# Shaping a minibinder's interface with a Bacillales protein

The target is the transposase putative helix-turn-helix domain-containing protein from Bacillales.

Target sequence: MKRAYLIEIKPTTEQISKIRQTIGVCRYIYNLYISKNKEVYESEGKFLSGYDFSKWLNNIHTKECDQWIKEVSSKAVKQAIMNGDKAFKRFFKGLSKFPRYKKRRSNM

Starting binder sequence: SRLMRAVRRALRKAGNAEEMVEGVNMAVYMHLGDNEVTMRIARRMNRAVEETDVDKETMGEIFVSIVETTVQEAREAQ

Predicted starting complex, target first:
């Protein structure tokens, strides 16, 4: 009876660099969403939804910061924004504390 | 108080009950911080919205009362 081999996919150096870039950009965007919400509350007294933040991000950053954002999966960016929106919704329901900034960390 | 002015500003800006919860929660967090009082206010407001069928003006007065009484309870527990 043969054992099934667990085939481990070993990314290239370029793939590792891309993964790290994606993680960093998503962390940045998640944290920016939290900060932007504080700013919008201070100036307008309103909560900024993930949808409205995505529109602001695309309309403002596509011409100034868009090169490195464009090199990261738009699906990953959208997921980071959705995670922030979900964190705020849990806060508004009293189920969790205010969303916390994500820190850069070394896994393992 | 500065907190209650911020709360009333958020209530004026809100167009519906969901926005009222969002705005008041942000006001409370920004003035009282991230603590049990803030979370208790959030839960009490959500419960009021779920259990009470009243107009926006009346809900706003309920939210003002929730903030005031919850803060006072916390002070008296010190």
């Amino acid at each position: 009876m043969k054992r099934a081999y667990l085939i481990e996919i070993k990314p290239t150096t370029e793939q590792i660099s891309k993964i790290r870039q994606t993680i960093g950009v998503c962390r940045y965007i998640y944290n920016l969403y939290i900060s932007k919400n504080k700013e919008v509350y201070e100036s307008e007294g309103k909560f900024l939804s993930g949808y409205d933040f995505s529109k602001w991000l695309n309309n403002i950053h596509t011409k100034e910061c868009d090169q490195w954002i464009k090199e990261v999966s738009s699906k990953a960016v959208k997921q980071a924004i959705m995670n922030g929106d979900k964190a705020f919704k849990r806060f508004f329901k009293g189920l969790s504390k205010f969303p916390r900034y994500k820190k850069r960390r070394s896994n393992m | 108080s500065r907190l209650m002015r911020a709360v009333r500003r958020a209530l004026r800006k809100a167009g519906n009950a969901e926005e009222m919860v969002e705005g008041v929660n942000m006001a409370v967090y920004m003035h009282l911080g991230d603590n049990e009082v803030t979370m208790r206010i959030a839960r009490r407001m959500n419960r009021a919205v779920e259990e009470t069928d009243v107009d926006k003006e009346t809900m706003g007065e309920i939210f003002v009362s929730i903030v005031e009484t919850t803060v006072q309870e916390a002070r008296e527990a010190q």

Every structure and every verdict on binding here comes from computation, not from experiment.

## Helix 3 and the target's loop

Binder Met39, in helix 3, rests against target Ser96. What does Met39→Lys do?

It brings a predicted gain and is carried forward. Lys39 only grazes target Gly94, while binder Ala27 gains contact with target Tyr41. These small shifts do not clearly explain the gain.

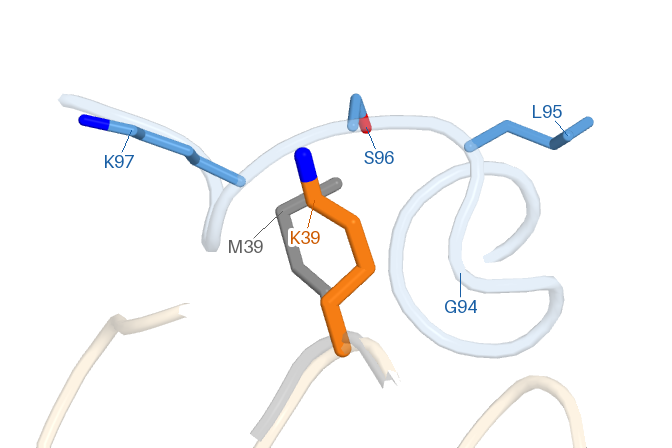
Met39→Lys, with the old side chain gray, the new one orange, and target Gly94, Leu95, Ser96 and Lys97 blue. Throughout, dashed lines are the polar contacts of just the one model drawn; the text goes by what most predictions agree on, which may be fewer bonds.

Binder Asn35, also in helix 3, has no lasting contact with the target. How does Asn35→Asp fare?

It scores above the best design so far and is kept. Asp35 lies against target Lys97 and forms a salt bridge with target Arg100, and binder Lys39 reaches target Ser96. Matching the loop's positive charge probably outweighs the contacts lost by binder Arg9, Lys13 and Asp34.

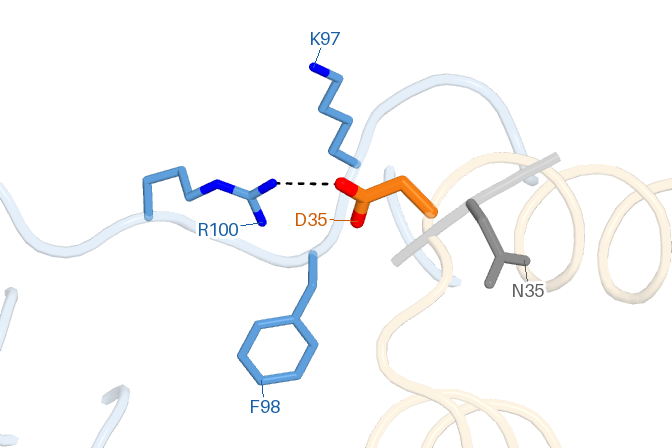
Asn35→Asp beside target Lys97, Phe98 and Arg100.

## Where helices 1 and 2 meet the target

Binder Gly23, in helix 2, brushes target Tyr41 and Gly45. What follows from Gly23→Ala?

The design scores about the same, so glycine stays. Alanine makes the same faint contacts, suggesting that its methyl group fits but adds little.

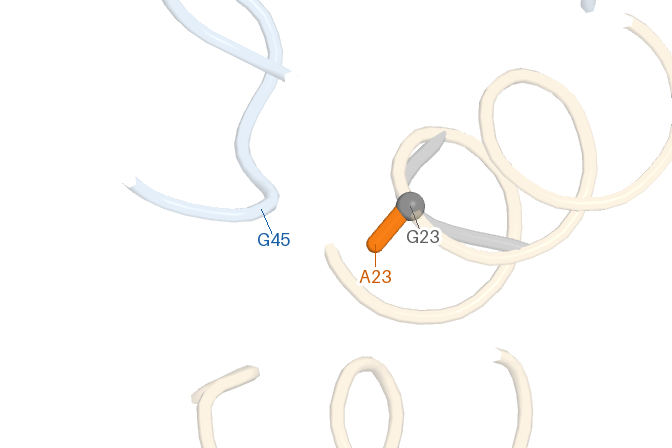
Gly23→Ala beside target Gly45.

In helix 1, binder Lys13 leans on target Glu44. How does Lys13→Ser compare?

Predicted binding is essentially unchanged, and lysine remains. Ser13 touches target Lys46 instead, so the contact with Glu44 appears replaceable.

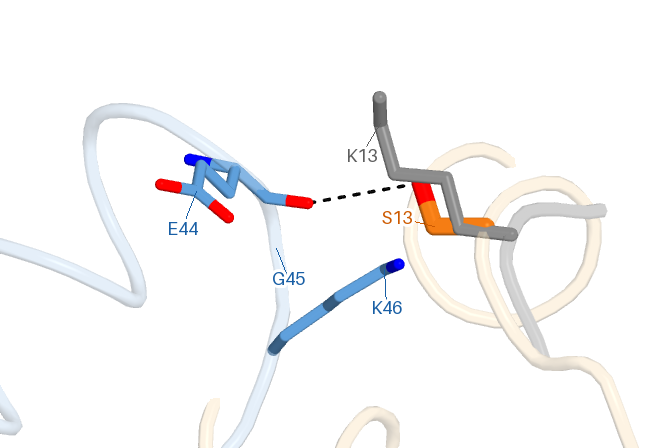
Lys13→Ser near target Glu44, Gly45 and Lys46.

Binder Tyr29, in helix 2, sits against target Phe91 and Phe98. What happens with Tyr29→His?

The design is predicted to bind worse and is dropped. His29 meets both phenylalanines, but its smaller, more polar ring may suit them less. Binder Met30 also loses target Glu42, and binder Asp35 loses its salt bridge.

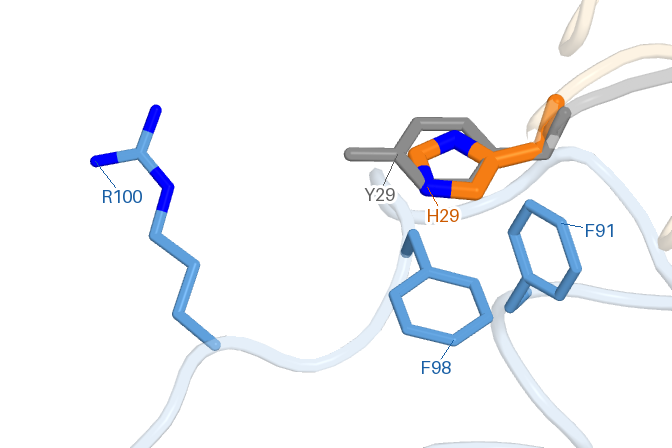
Tyr29→His with target Phe91, Phe98 and Arg100.

Binder Lys13 still lies against target Glu44. What is the effect of Lys13→Asn?

It scores about level with the best design so far and is not adopted. Asn13 hydrogen-bonds to the backbone of target Glu44 and touches target Lys46, while binder Met30 loses target Glu42. The changes may offset one another.

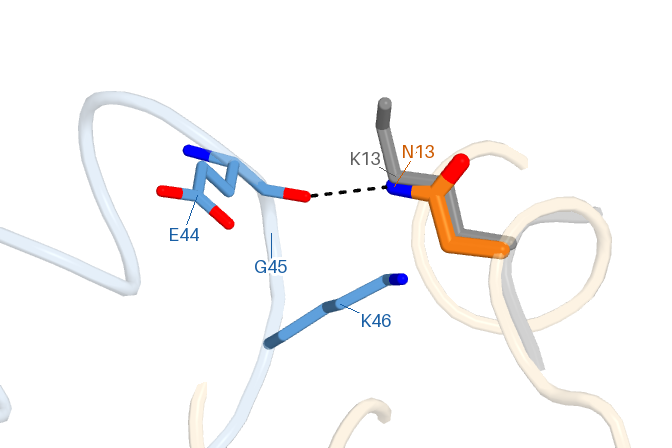
Lys13→Asn near target Glu44, Gly45 and Lys46.

From helix 2, binder Met30 packs against Lys38, Tyr41 and Glu42 on a target helix. Where does Met30→Gln leave the design?

It scores far below the best design so far, and methionine stays. Gln30 retains only target Tyr41, and new hydrogen bonds from binder Lys13, Gly23 and Ala27 do not compensate. A polar amide probably replaces methionine poorly against the nonpolar parts of these target side chains.

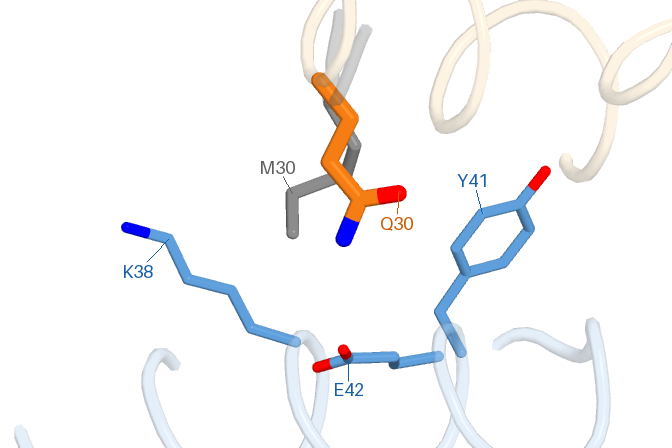
Met30→Gln facing target Lys38, Tyr41 and Glu42.

Binder Glu22, in helix 2, contacts target Phe47 and Phe92. What does Glu22→Val change?

The score hardly moves, and glutamate is retained. Val22 touches the same rings, so a hydrophobic side chain seems to offer no automatic advantage here.

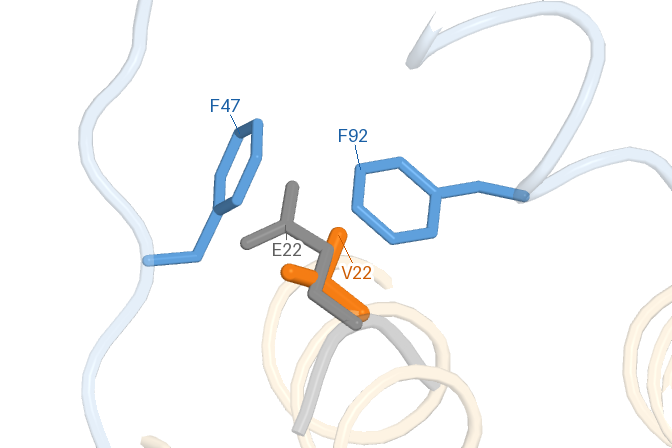
Glu22→Val beside target Phe47 and Phe92.

Binder Ala10, in helix 1, just reaches target Gly45. How does Ala10→Leu score?

It roughly ties, so alanine stays. Leu10 settles against target Tyr41 and Gly45, but binder Lys13 no longer rests on target Glu44, possibly an even trade.

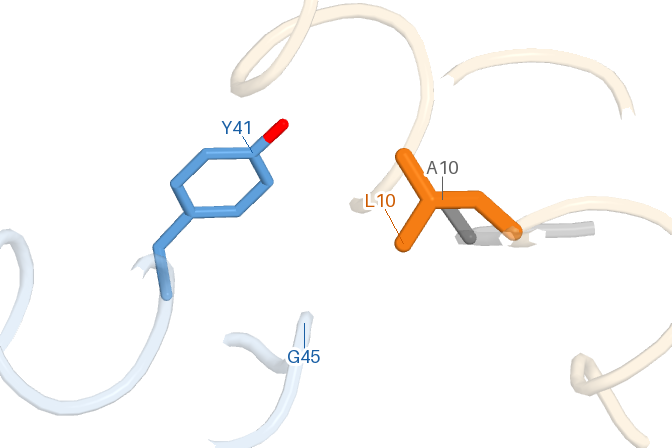
Ala10→Leu near target Tyr41 and Gly45.

With binder Glu22 still against target Phe47 and Phe92, what comes of Glu22→Gln?

There is no clear predicted gain or loss, and the substitution is set aside. Gln22 keeps both contacts, as valine does, suggesting that charge matters little at this position.

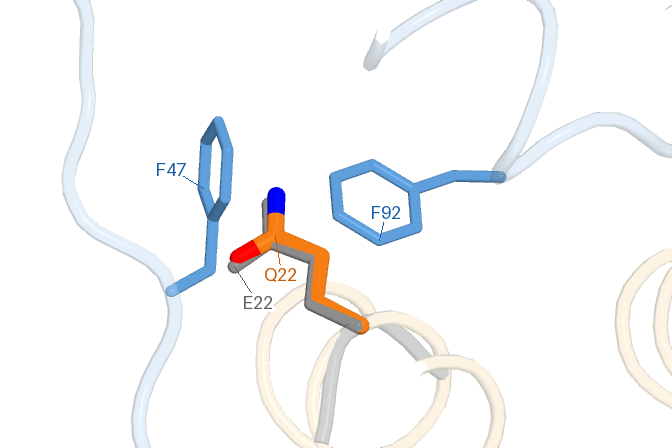
Glu22→Gln beside target Phe47 and Phe92.

## The target's charged patches and their neighbors

Binder Asp35 touches target Lys97 and pairs with target Arg100. How does Asp35→Glu turn out?

It is inferior by the score, so aspartate remains. Glu35 still touches Lys97 and hydrogen-bonds to the backbone of target Phe98, but the salt bridge is gone. The longer side chain probably puts the same charge in a less useful place.

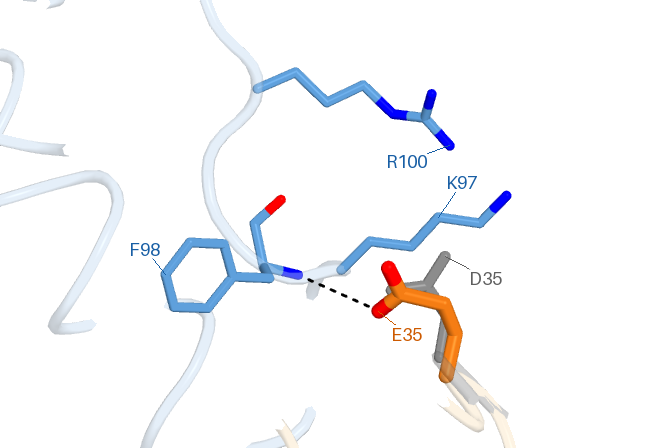
Asp35→Glu with target Lys97, Phe98 and Arg100.

Binder Ala10 makes only glancing contact with target Gly45. What about Ala10→Arg?

The result is a predicted loss, and the design is discarded. Like leucine, Arg10 meets target Tyr41 and Gly45 while binder Lys13 loses target Glu44. The contacts do not explain the difference, though crowding a charge into this spot may be costly.

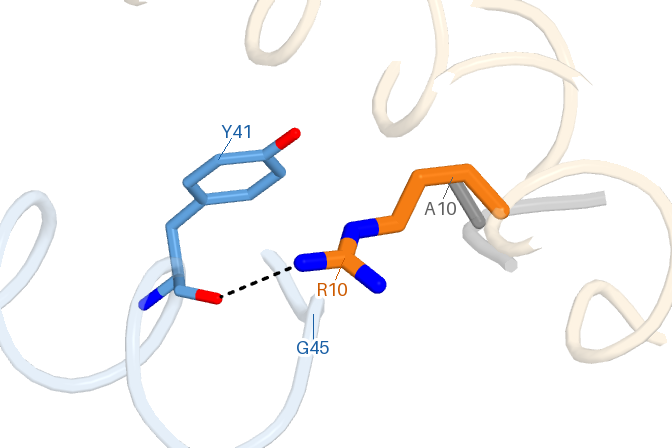
Ala10→Arg near target Tyr41 and Gly45.

Binder Lys13 touches target Glu44, and binder Met30 spans target Lys38, Tyr41 and Glu42. What do Lys13→Arg and Met30→Ala do together?

The design is predicted to bind far worse, and neither is kept. Arg13 holds on to Glu44 and adds a hydrogen bond to its backbone, while Ala30 reaches only Tyr41. The resemblance to Met30→Gln points toward lost methionine packing, although this design cannot separate the two substitutions.

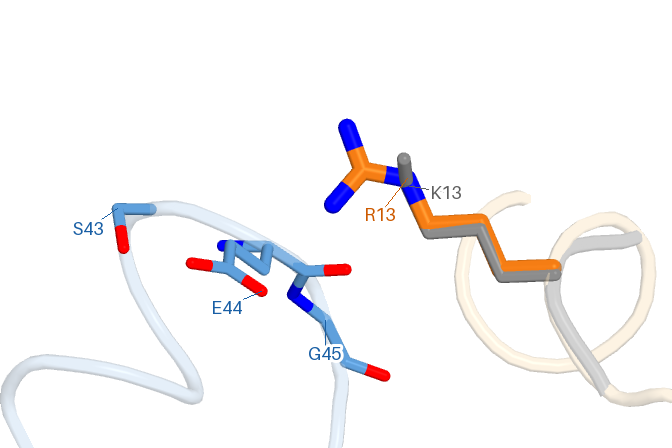
Lys13→Arg near target Ser43, Glu44 and Gly45.

Binder Arg9, in helix 1, skims the target from Tyr41 to Gly45, while binder Asp35 engages target Lys97 and Arg100. How does Arg9→Gly with Asp35→Tyr fare?

The pair brings a large predicted loss and is dropped. Gly9 has no stable target contact. Tyr35 lies against target Ser96 and Lys97 without a salt bridge, and binder Lys39 loses Ser96. The missing charge pair and glycine's tendency to loosen helices could both contribute.

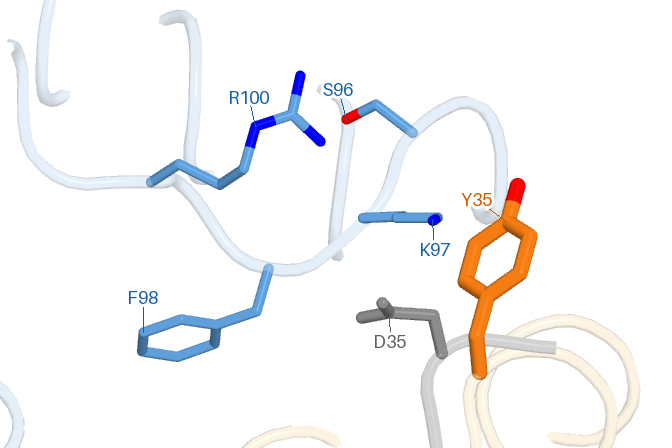
Asp35→Tyr with target Ser96, Lys97, Phe98 and Arg100.

## Around the target's aromatic rings

Binder Lys13 rests on target Glu44. In helix 2, binder Asn25 contacts target Phe91 and Phe92 and hydrogen-bonds to the latter's backbone. What results from Lys13→Ile with Asn25→Ala?

This design is superior by the score, and both substitutions are carried forward. Ile13 touches target Lys46, Ala25 keeps both rings without the hydrogen bond, and binder Arg9 bonds to the backbone of target Glu42. A small, nonpolar, helix-favoring alanine may suit the rings, but neither substitution can be credited alone.

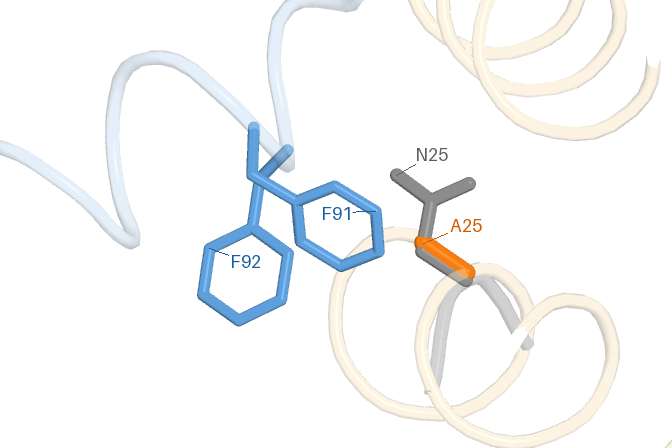
Asn25→Ala beside target Phe91 and Phe92.

Binder Ala27, in helix 2, sits against target Tyr41. How does Ala27→Met compare?

It scores below the best design so far, so alanine stays. Met27 still touches Tyr41, which gains a hydrogen bond to the backbone of binder Gly23. However, binder Arg9, Ile13 and Val21 lose their contacts with target Glu42, Lys46 and Phe92, respectively. The added bulk may shift how the binder sits.

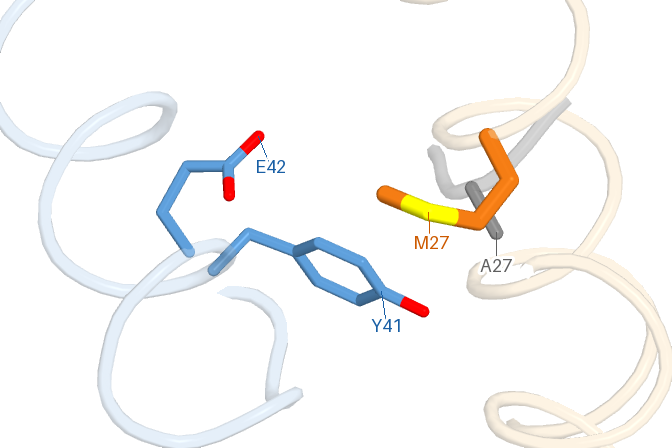
Ala27→Met near target Tyr41 and Glu42.

## The whole interface

The best design overall combines Lys13→Ile, Asn25→Ala, Asn35→Asp and Met39→Lys. It is predicted to bind far better than the starting design, and its interface is modelled with confidence.

Final binder sequence: SRLMRAVRRALRIAGNAEEMVEGVAMAVYMHLGDDEVTKRIARRMNRAVEETDVDKETMGEIFVSIVETTVQEAREAQ

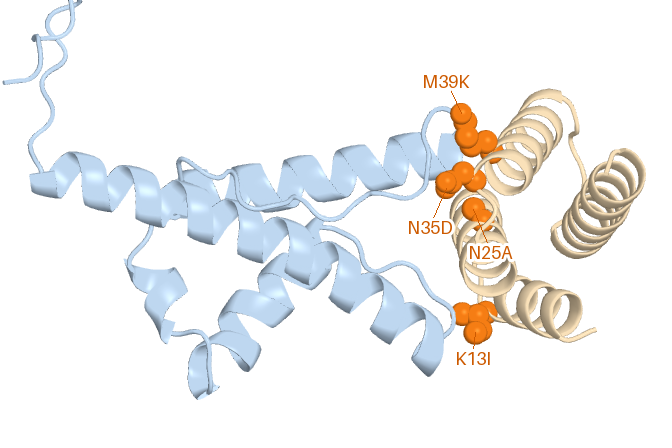
The final complex, with the target pale blue, the binder pale orange, and side chains that differ from the start as orange spheres.

The predictions favor a largely nonpolar face on helix 2 that covers target Tyr41, Phe91, Phe92 and Phe98. On the binder, that means methionine at position 30, tyrosine over histidine at 29 and a small residue at 27. Binder Val21, Met26 and Thr38 also meet these rings, and binder Arg43 and Asn46 hydrogen-bond to the target's backbone, though none of these is varied here.

In binder helix 3, the predictions favor aspartate at 35, placed to pair with target Arg100, and lysine over methionine at 39. Binder Ile13 and Ala25 are supported only as a pair, while positions 13, 22 and 23 tolerate the single substitutions tried.

The binder changes to avoid, by these predictions, are a polar or very short side chain at 30, bulk at 27, arginine at 10, and replacements at 35 that give up the salt bridge, even when they keep the negative charge.